# Substitutions in a minibinder against RNA 2',3'-cyclic phosphodiesterase

The target is an RNA 2',3'-cyclic phosphodiesterase from the Bacteroidota/Chlorobiota group. Its site spans strands and adjoining loops, where nonpolar patches lie among basic side chains.

Target sequence: MIMETKRLFIGTFIDSYLFKNKYEELQQNFNECCGGKWVEPNNLHFTYQFLGDVEAKLIPVIKSSLADCLVEYNSNLKFKGIFALPKPSFPRVLYVKIINDDQKVINIQKKMEKIMTANDFQPETRVFIPHVTLLRIKQFERYKFVQMVEDFKFYEIGDMRQFKIDLIESQLTKEGPIYNII

Starting minibinder, 64 residues: MDYTPEELARAYLEMFMLGLAESANPDEFINEVIEEEGFTPEFASEFRSAFLDLYKEEVEKRNQ

Modelled complex:
């Protein structure tokens, strides 16, 4: 029996216009010391929990179980600090951290984990640090890159005062990921 | 290579445990890293072993 699956995560899309001038400034500076695949502005997001490949027949139950979480929130998200992983001297991903002073994002994520565990998903053991991936790095100039990251560690992109949590399907294509709210 | 398999495993484990990878489990993530880095078979074997040992320790620590 063939079981249809979809690759799902729970996430929030970032308003691309919020990042516009700041994102262009980041690209102009970091392209001087590295190259790779910048995330398209319309694809900028952060993830609360990655669900992996999920049988399509389970989607209605998951949506129903998460219904109280998959809504809009009035809470401030501050996008501040540019960092590289695994290390600034050995970078593969450039990201910005999200600061949420009223801790609503963290508390909602904990609620989601409990709901997903109650629906027989594996308990999440990873630390939840809210962040937005900006660039997947393919090549870099080590000395310049390390200095650039240091220069941008307090860089502020902006704030979002409202955000929506959605169940999202990702499809990997040759042209990059395609995301659909489901 | 400037780093040993164990050193890279520690670095990539930190990335994985911070949720910065869209991979459901450590085996999937390890395979993606090996492919992207182009490790030799010997280096890949040592990396996988070190990563999984470190991952097990981290999960046990968080379950205490």
């Amino acid at each position: 029996m063939i079981m249809e699956t979809k690759r799902l995560f729970i996430g929030t899309f970032i308003d691309s216009y919020l990042f516009k001038n700041k994102y262009e400034e980041l690209q102009q500076n970091f392209n001087e010391c590295c190259g790779g695949k910048w995330v398209e502005p319309n694809n900028l997001h952060f993830t609360y929990q990655f669900l992996g490949d999920v049988e399509a027949k389970l989607i209605p139950v998951i949506k129903s179980s998460l219904a109280d979480c998959l809504v809009e929130y009035n809470s401030n998200l501050k996008f501040k600090g540019i960092f590289a992983l695994p290390k600034p001297s050995f970078p593969r991903v450039l990201y910005v951290k999200i600061i949420n002073d009223d801790q609503k994002v963290i508390n909602i994520q904990k609620k989601m984990e409990k709901i997903m565990t109650a629906n027989d998903f594996q308990p999440e053991t990873r630390v939840f640090i809210p962040h937005v991936t900006l660039l997947r790095i393919k090549q870099f100039e080590r000395y310049k890159f390390v200095q650039m990251v240091e220069d941008f560690k307090f860089y502020e992109i902006g704030d979002m005062r409202q955000f929506k949590i959605d169940l999202i399907e990702s499809q990997l294509t040759k042209e990059g990921p395609i995301y659909n709210i489901i | 290579m400037d780093y040993t398999p164990e050193e890279l495993a520690r670095a990539y484990l930190e990335m994985f445990m911070l949720g910065l990878a869209e991979s459901a489990n450590p085996d999937e993530f390890i395979n993606e890293v090996i492919e992207e880095e182009g490790f030799t078979p010997e280096f890949a074997s040592e990396f996988r072993s070190a990563f999984l040992d470190l991952y097990k320790e981290e999960v046990e620590k968080r379950n205490q």

Helix 1 of the binder lies against target L85, P86, F90, R92 and V93 and extends to R126, V127 and I129. The following loop meets target R7, F50 and H131, while helices 2 and 3 add polar contacts. All structures and outcomes here are computed, and none of these binders has been made or assayed. Each trial modifies the best binder so far, called the reference, and is compared with it.

Trial 1. E22F+A24L+E28P reduces predicted binding. In the reference, binder loop residue E22 hydrogen-bonds to target H45, it and A24 lie against target F50, and E28 in helix 2 forms a salt bridge with target R7. The variant cannot be placed reliably. Lost polar pairings, crowding or a helix disturbed by proline could each contribute.

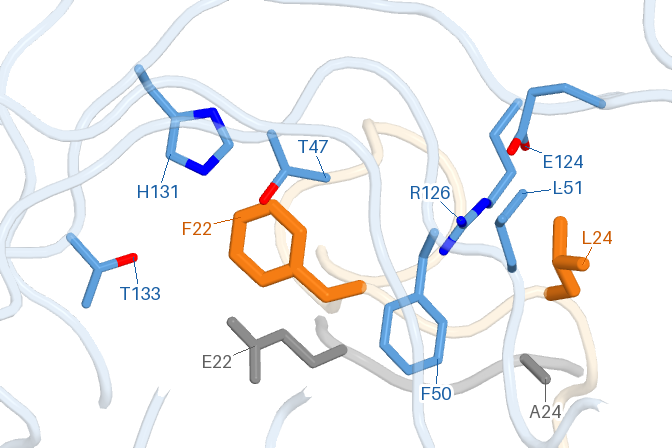
E22F and A24L near target F50, R126 and H131, with old side chains gray, new ones orange and target residues blue. These views use one predicted model apiece and draw its polar contacts as dashes; a bond that most other predictions lack is treated as absent in the text.

Trial 2. With D2N+Y12S+Y55F, predicted affinity decreases sharply. Binder D2, in the opening loop, has no stable partner, and Y55 in helix 3 only grazes target T125, whereas Y12 in helix 1 covers target P86, F90 and R92. Losing that ring is the likeliest cause, although the variant's pose is uncertain and the substitutions are not separated.

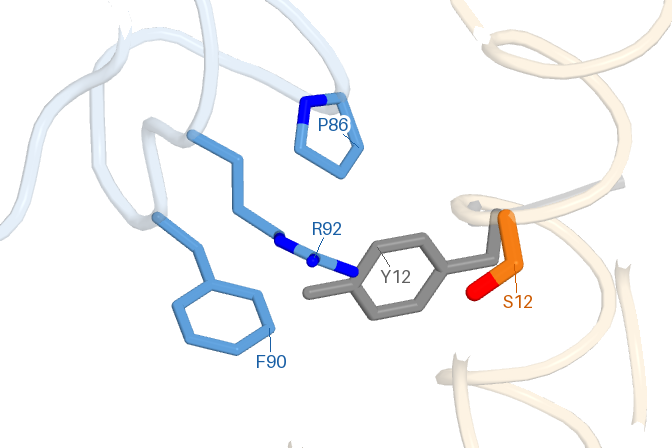
Y12S beside target P86, F90 and R92.

Trial 3. A21S+S23A leaves predicted binding essentially unchanged. Binder loop position 21 trades a marginal contact with target R126 for one with F50. Position 23 keeps its hydrogen bond to target R126, which uses the binder backbone and needs no serine hydroxyl. Helix 3 gains contacts with target T125 without net benefit.

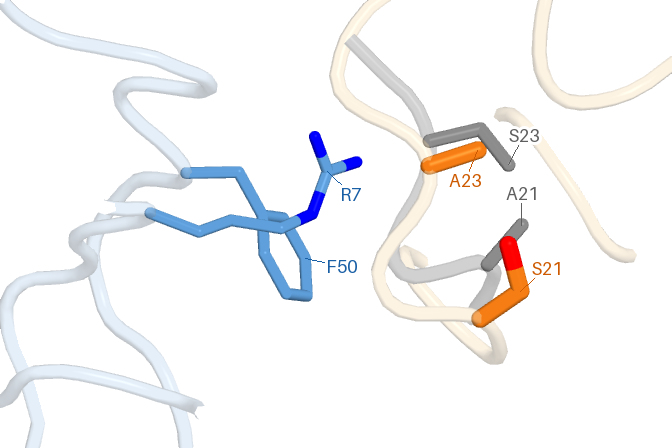
S23A and A21S with target R7 and F50.

Trial 4. F16I ranks lower. The original phenylalanine, in helix 1, rests against target R126, and the variant has no dependable pose. A flat aromatic face suits the guanidinium group and aliphatic stem of arginine, an arrangement that branched isoleucine probably cannot reproduce.

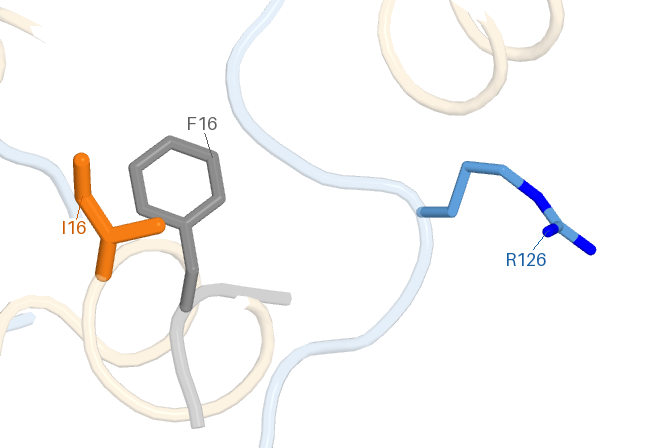
F16I next to target R126.

Trial 5. For Y12M+A24Q, predicted binding is reduced. The substitutions remove the ring lying against target P86, F90 and R92 and put a longer, polar side chain where alanine meets target F50. The new contacts are uncertain. As in trial 2, a need for an aromatic residue at binder position 12 is plausible, but glutamine may share responsibility.

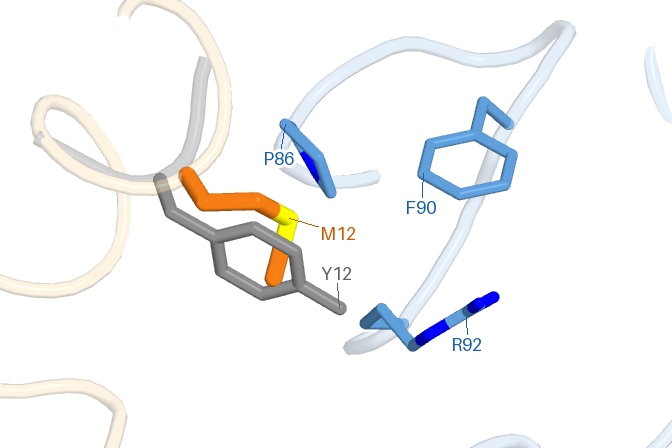
Y12M with target P86, F90 and R92.

Trial 6. L20F+E28M ranks about level with the reference. Phenylalanine in the binder loop touches target L85, Y95 and H131, just as leucine does, while methionine gives up the salt bridge to target R7. Unless the effects cancel, neither the extra bulk nor that charge pair matters much.

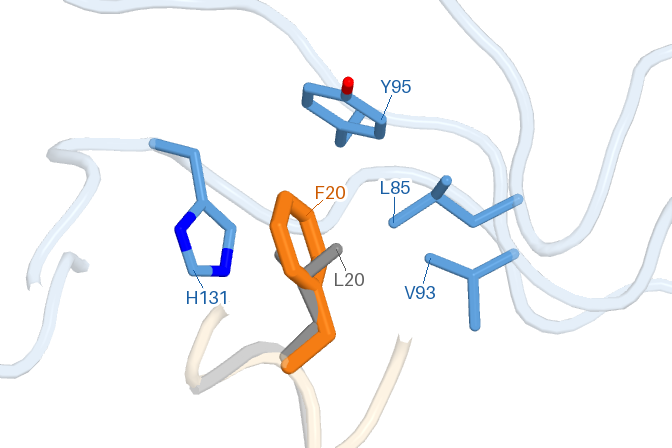
L20F among target L85, V93, Y95 and H131.

Trial 7. F16Q+E28L decreases predicted affinity. The binder loses both the ring against target R126 and the carboxylate paired with target R7, and its placement becomes doubtful. Since trial 6 tolerates losing the carboxylate and trial 4 suffers from losing the ring, F16Q is the more probable cause.

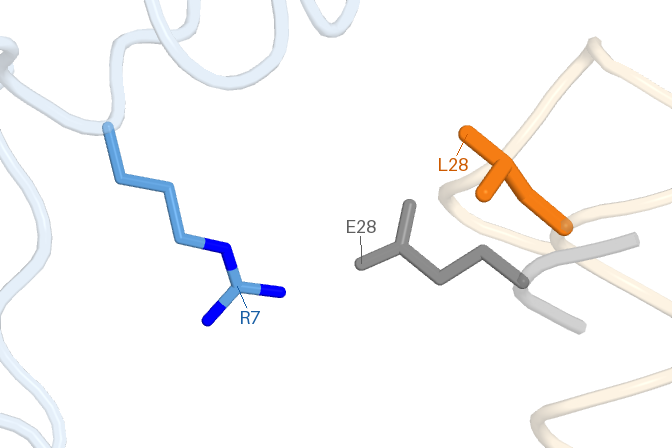
E28L near target R7.

Trial 8. After A11N, predicted binding is about the same. Asparagine in helix 1 preserves alanine's contact with target P86 and adds a hydrogen bond to target K87. Such a bond may do little more than repay the cost of displacing water.

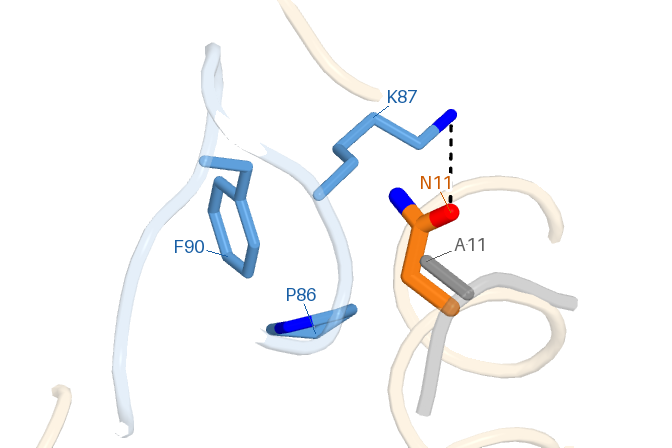
A11N beside target P86, K87 and F90.

Trial 9. R62L makes no clear difference to predicted affinity. Arginine in helix 3 hydrogen-bonds to the backbone of target T125, and leucine instead leans against that residue. Either kind of contact appears acceptable here.

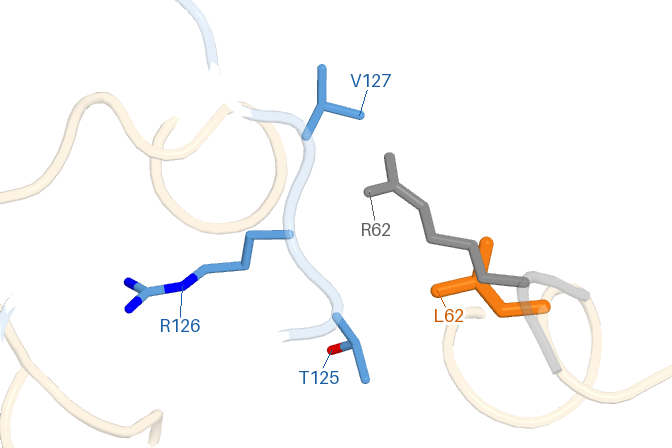
R62L with target T125, R126 and V127.

Trial 10. With A21V, predicted binding is effectively unchanged. Alanine and valine at this loop position both merely brush target R126, so the added nonpolar surface apparently finds little to cover. The starting design remains the reference.

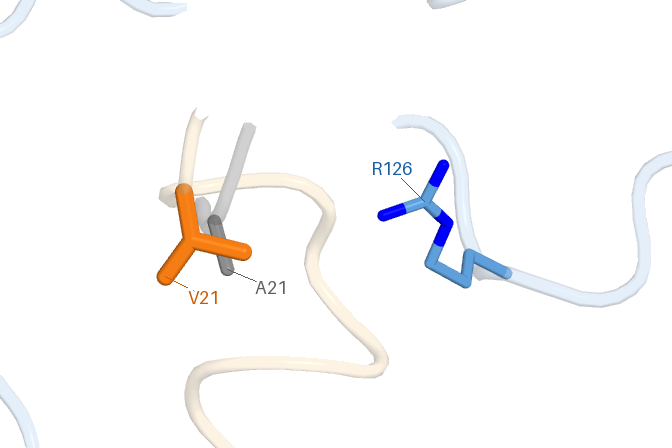
A21V near target R126.

Trial 11. L20G+S23A improves predicted binding and becomes the reference. Glycine gives up leucine's packing against target L85, Y95 and H131, but its neighbours gain: the backbone of binder G19 hydrogen-bonds to target H131, binder L18 reaches target L85, and binder M15 reaches target R92. Binder Y12 leaves target P86, and A23 retains the backbone bond to target R126. Given the neutral result with S23A in trial 3, a reasonable inference is that small, flexible glycine lets the loop settle against the site.

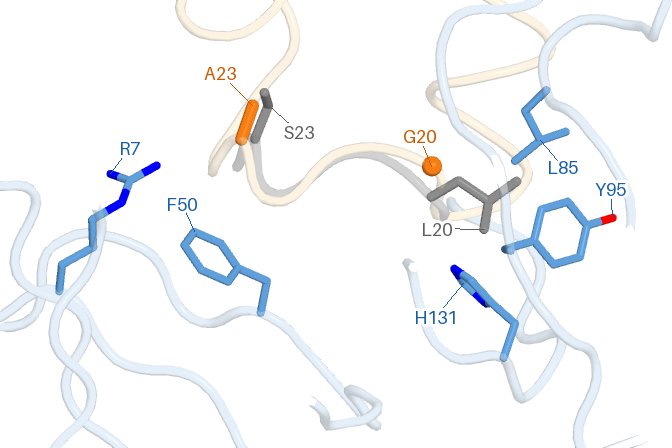
L20G and S23A with target R7, F50, L85, Y95 and H131.

Trial 12. E36R ranks alongside the reference. Glutamate in helix 2 forms a salt bridge with target K138. Arginine instead hydrogen-bonds to the backbone of target I137 and lies against target R92, bringing like charges together. The gains and penalties may balance.

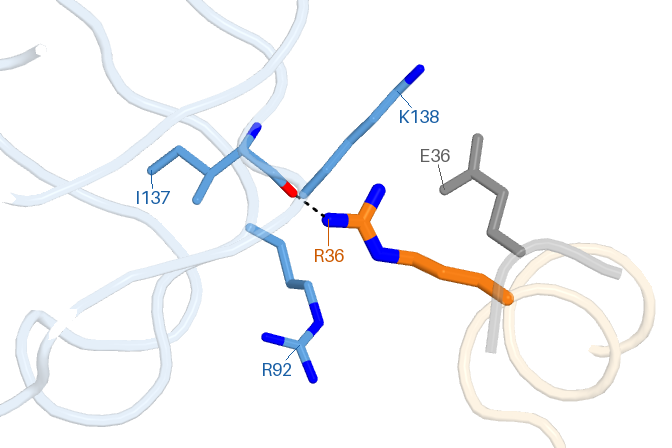
E36R among target R92, I137 and K138.

Trial 13. Y12F increases predicted affinity and is carried forward. The ring keeps its contacts with target F90 and R92 and regains P86, although the hydrogen bond to R92 disappears, as does the salt bridge from binder E36 to target K138. This single substitution suggests that the patch rewards the aromatic ring and is better served without the hydroxyl.

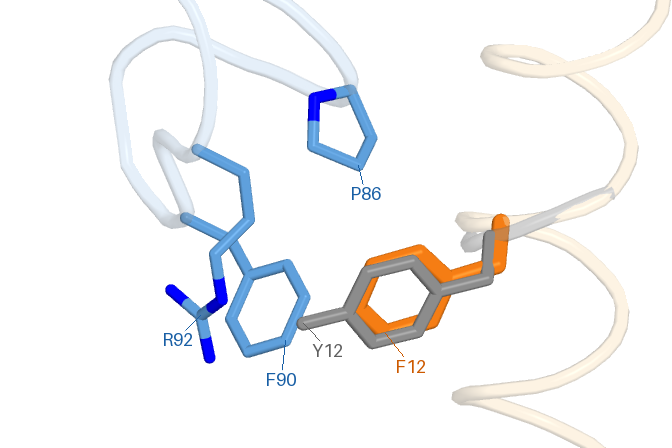
Y12F against target P86, F90 and R92.

Trial 14. A11N+E14V+E22D ranks higher, and all three are kept. In helix 1, asparagine adds contact with target F90 and a hydrogen bond to K87, while valine settles against target P86, which glutamate scarcely reaches. In the loop, the shorter aspartate exchanges a hydrogen bond to target H45 for a salt bridge with R136, retaining the R7 and F50 contacts. Binder F12 loses target P86, and binder M15 loses target L85 and V93. A11N alone is neutral in trial 8, so the gain may come from the other substitutions or from the combination.

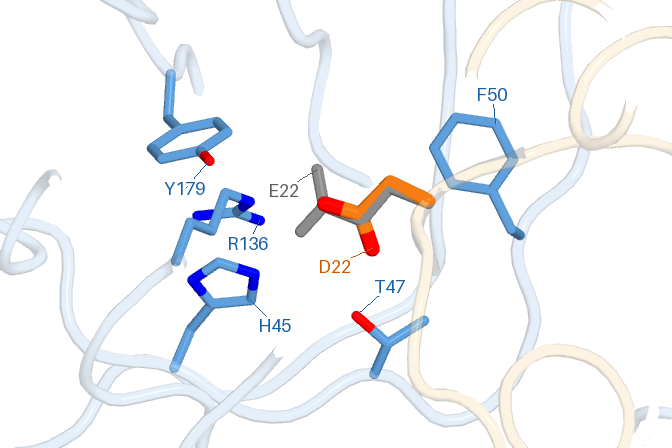
E22D with target H45, F50, R136 and Y179.

Trial 15. With L8G+E32M, predicted binding is improved, giving a new reference. Glycine in helix 1 abandons leucine's contact with target F90, methionine in helix 2 drops a glancing contact with target R7, and binder Y55 loses packing against target T125. These changes are all losses and do not explain the improvement.

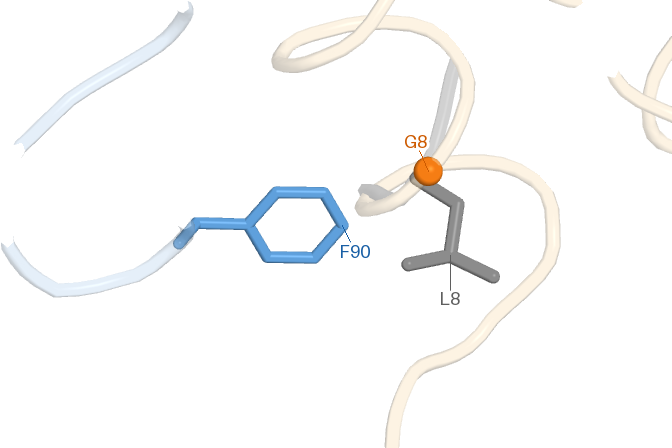
L8G near target F90.

Trial 16. M17S+G20L ranks far lower. Binder M17, in helix 1, lies along target R126 and shares a backbone hydrogen bond with V127, whereas serine hardly reaches either. The restored leucine touches target H131, but binder G19 loses its bond to that residue, and binder V14 and L18 leave target P86 and L85, respectively. Removing an anchor while adding bulk to the loop probably shifts the binder, though neither effect is isolated.

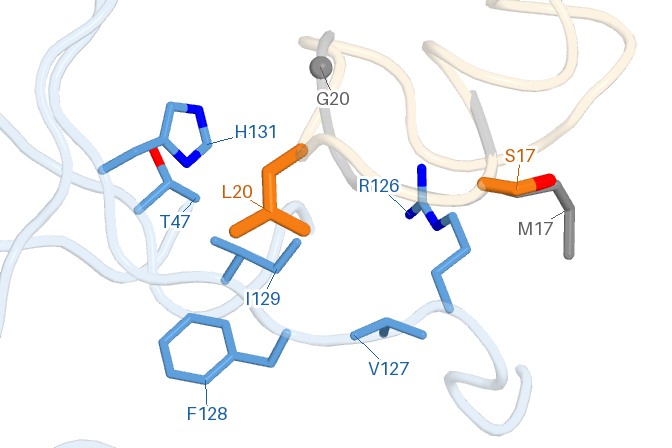
G20L and M17S near target R126, V127 and H131, with the old binder superimposed on the new pose.

Trial 17. For G19D+E36P, predicted affinity decreases. Aspartate in the loop gains a salt bridge with target R126 but lacks glycine's backbone bond to H131. Proline removes the salt bridge to target K138, present again in this reference, and may distort helix 2. Because trial 12 tolerates losing that bridge, backbone effects at either position seem the likelier cause.

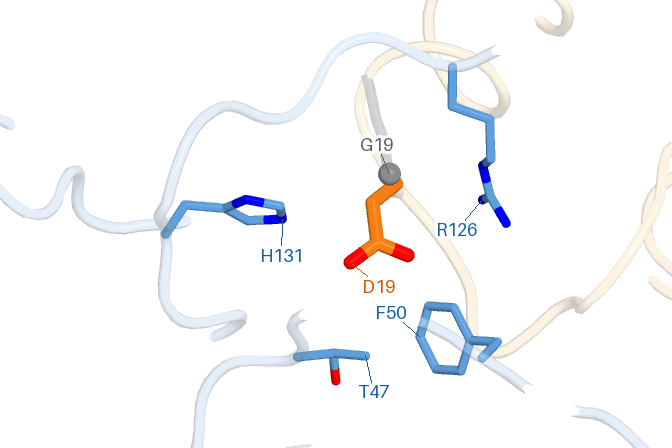
G19D with target T47, F50, R126 and H131.

Trial 18. L18I+A23V+E36R leaves predicted binding much as it is, and the reference stands. Isoleucine at the end of helix 1 keeps target L85 and exchanges V127 for I129. Valine preserves the backbone bond to target R126, while arginine loses target K138 and finds no lasting partner. The conservative nonpolar changes seem tolerated, and the salt bridge again appears dispensable.

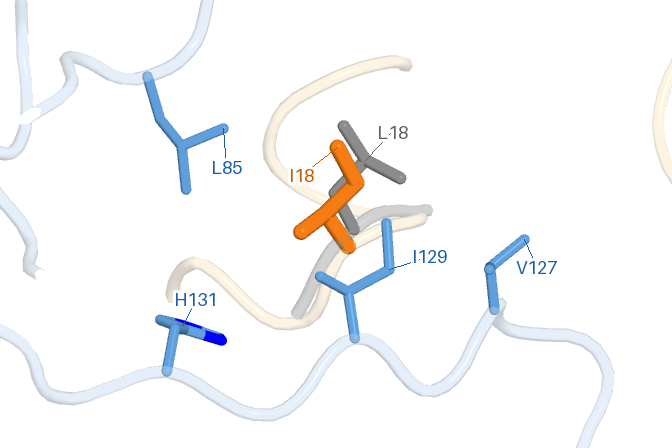
L18I among target L85, V127, I129 and H131.

The best design comes from trial 15 and carries L8G+A11N+Y12F+E14V+L20G+E22D+S23A+E32M. It ranks far higher than the starting design, and its interface is predicted with confidence.

Final sequence: MDYTPEEGARNFLVMFMLGGADAANPDEFINMVIEEEGFTPEFASEFRSAFLDLYKEEVEKRNQ

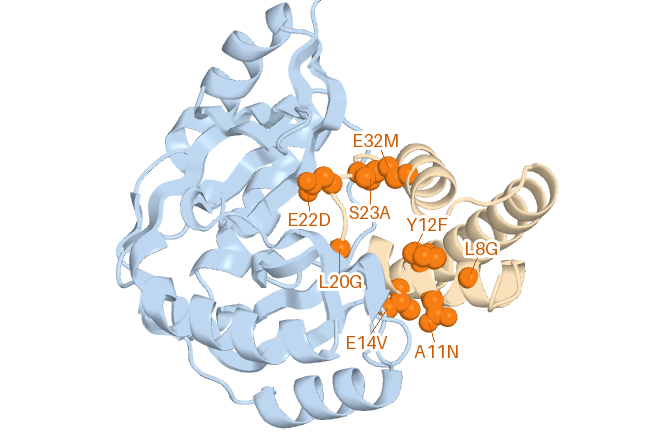
The final complex, with the target pale blue, the binder pale orange and side chains that differ from the start as orange spheres.

The predictions favor an interface carried by helix 1 and the following loop. The helix is best served by phenylalanine at position 12 against target F90 and R92, and by phenylalanine at 16 and methionine at 17 against target R126. Nonpolar side chains at binder positions 14, 15 and 18 cover the region around target L85 and P86, with asparagine at 11 reaching target K87. In the loop, the favored pattern is glycine at 19 and 20, apparently letting the backbone reach target H131, and aspartate at 22 beside target R136. Several of these preferences rest on combined substitutions or on contacts alone.

Binder positions 21, 23 and 62 accept the alternatives tried, position 8 needs no side chain, and the salt bridges from 28 and 36 appear optional despite the basic site. The predictions argue against removing the rings at 12 or 16 and, less directly, against shortening residue 17, replacing the loop glycines, enlarging residues 22 or 24, or placing proline in helix 2.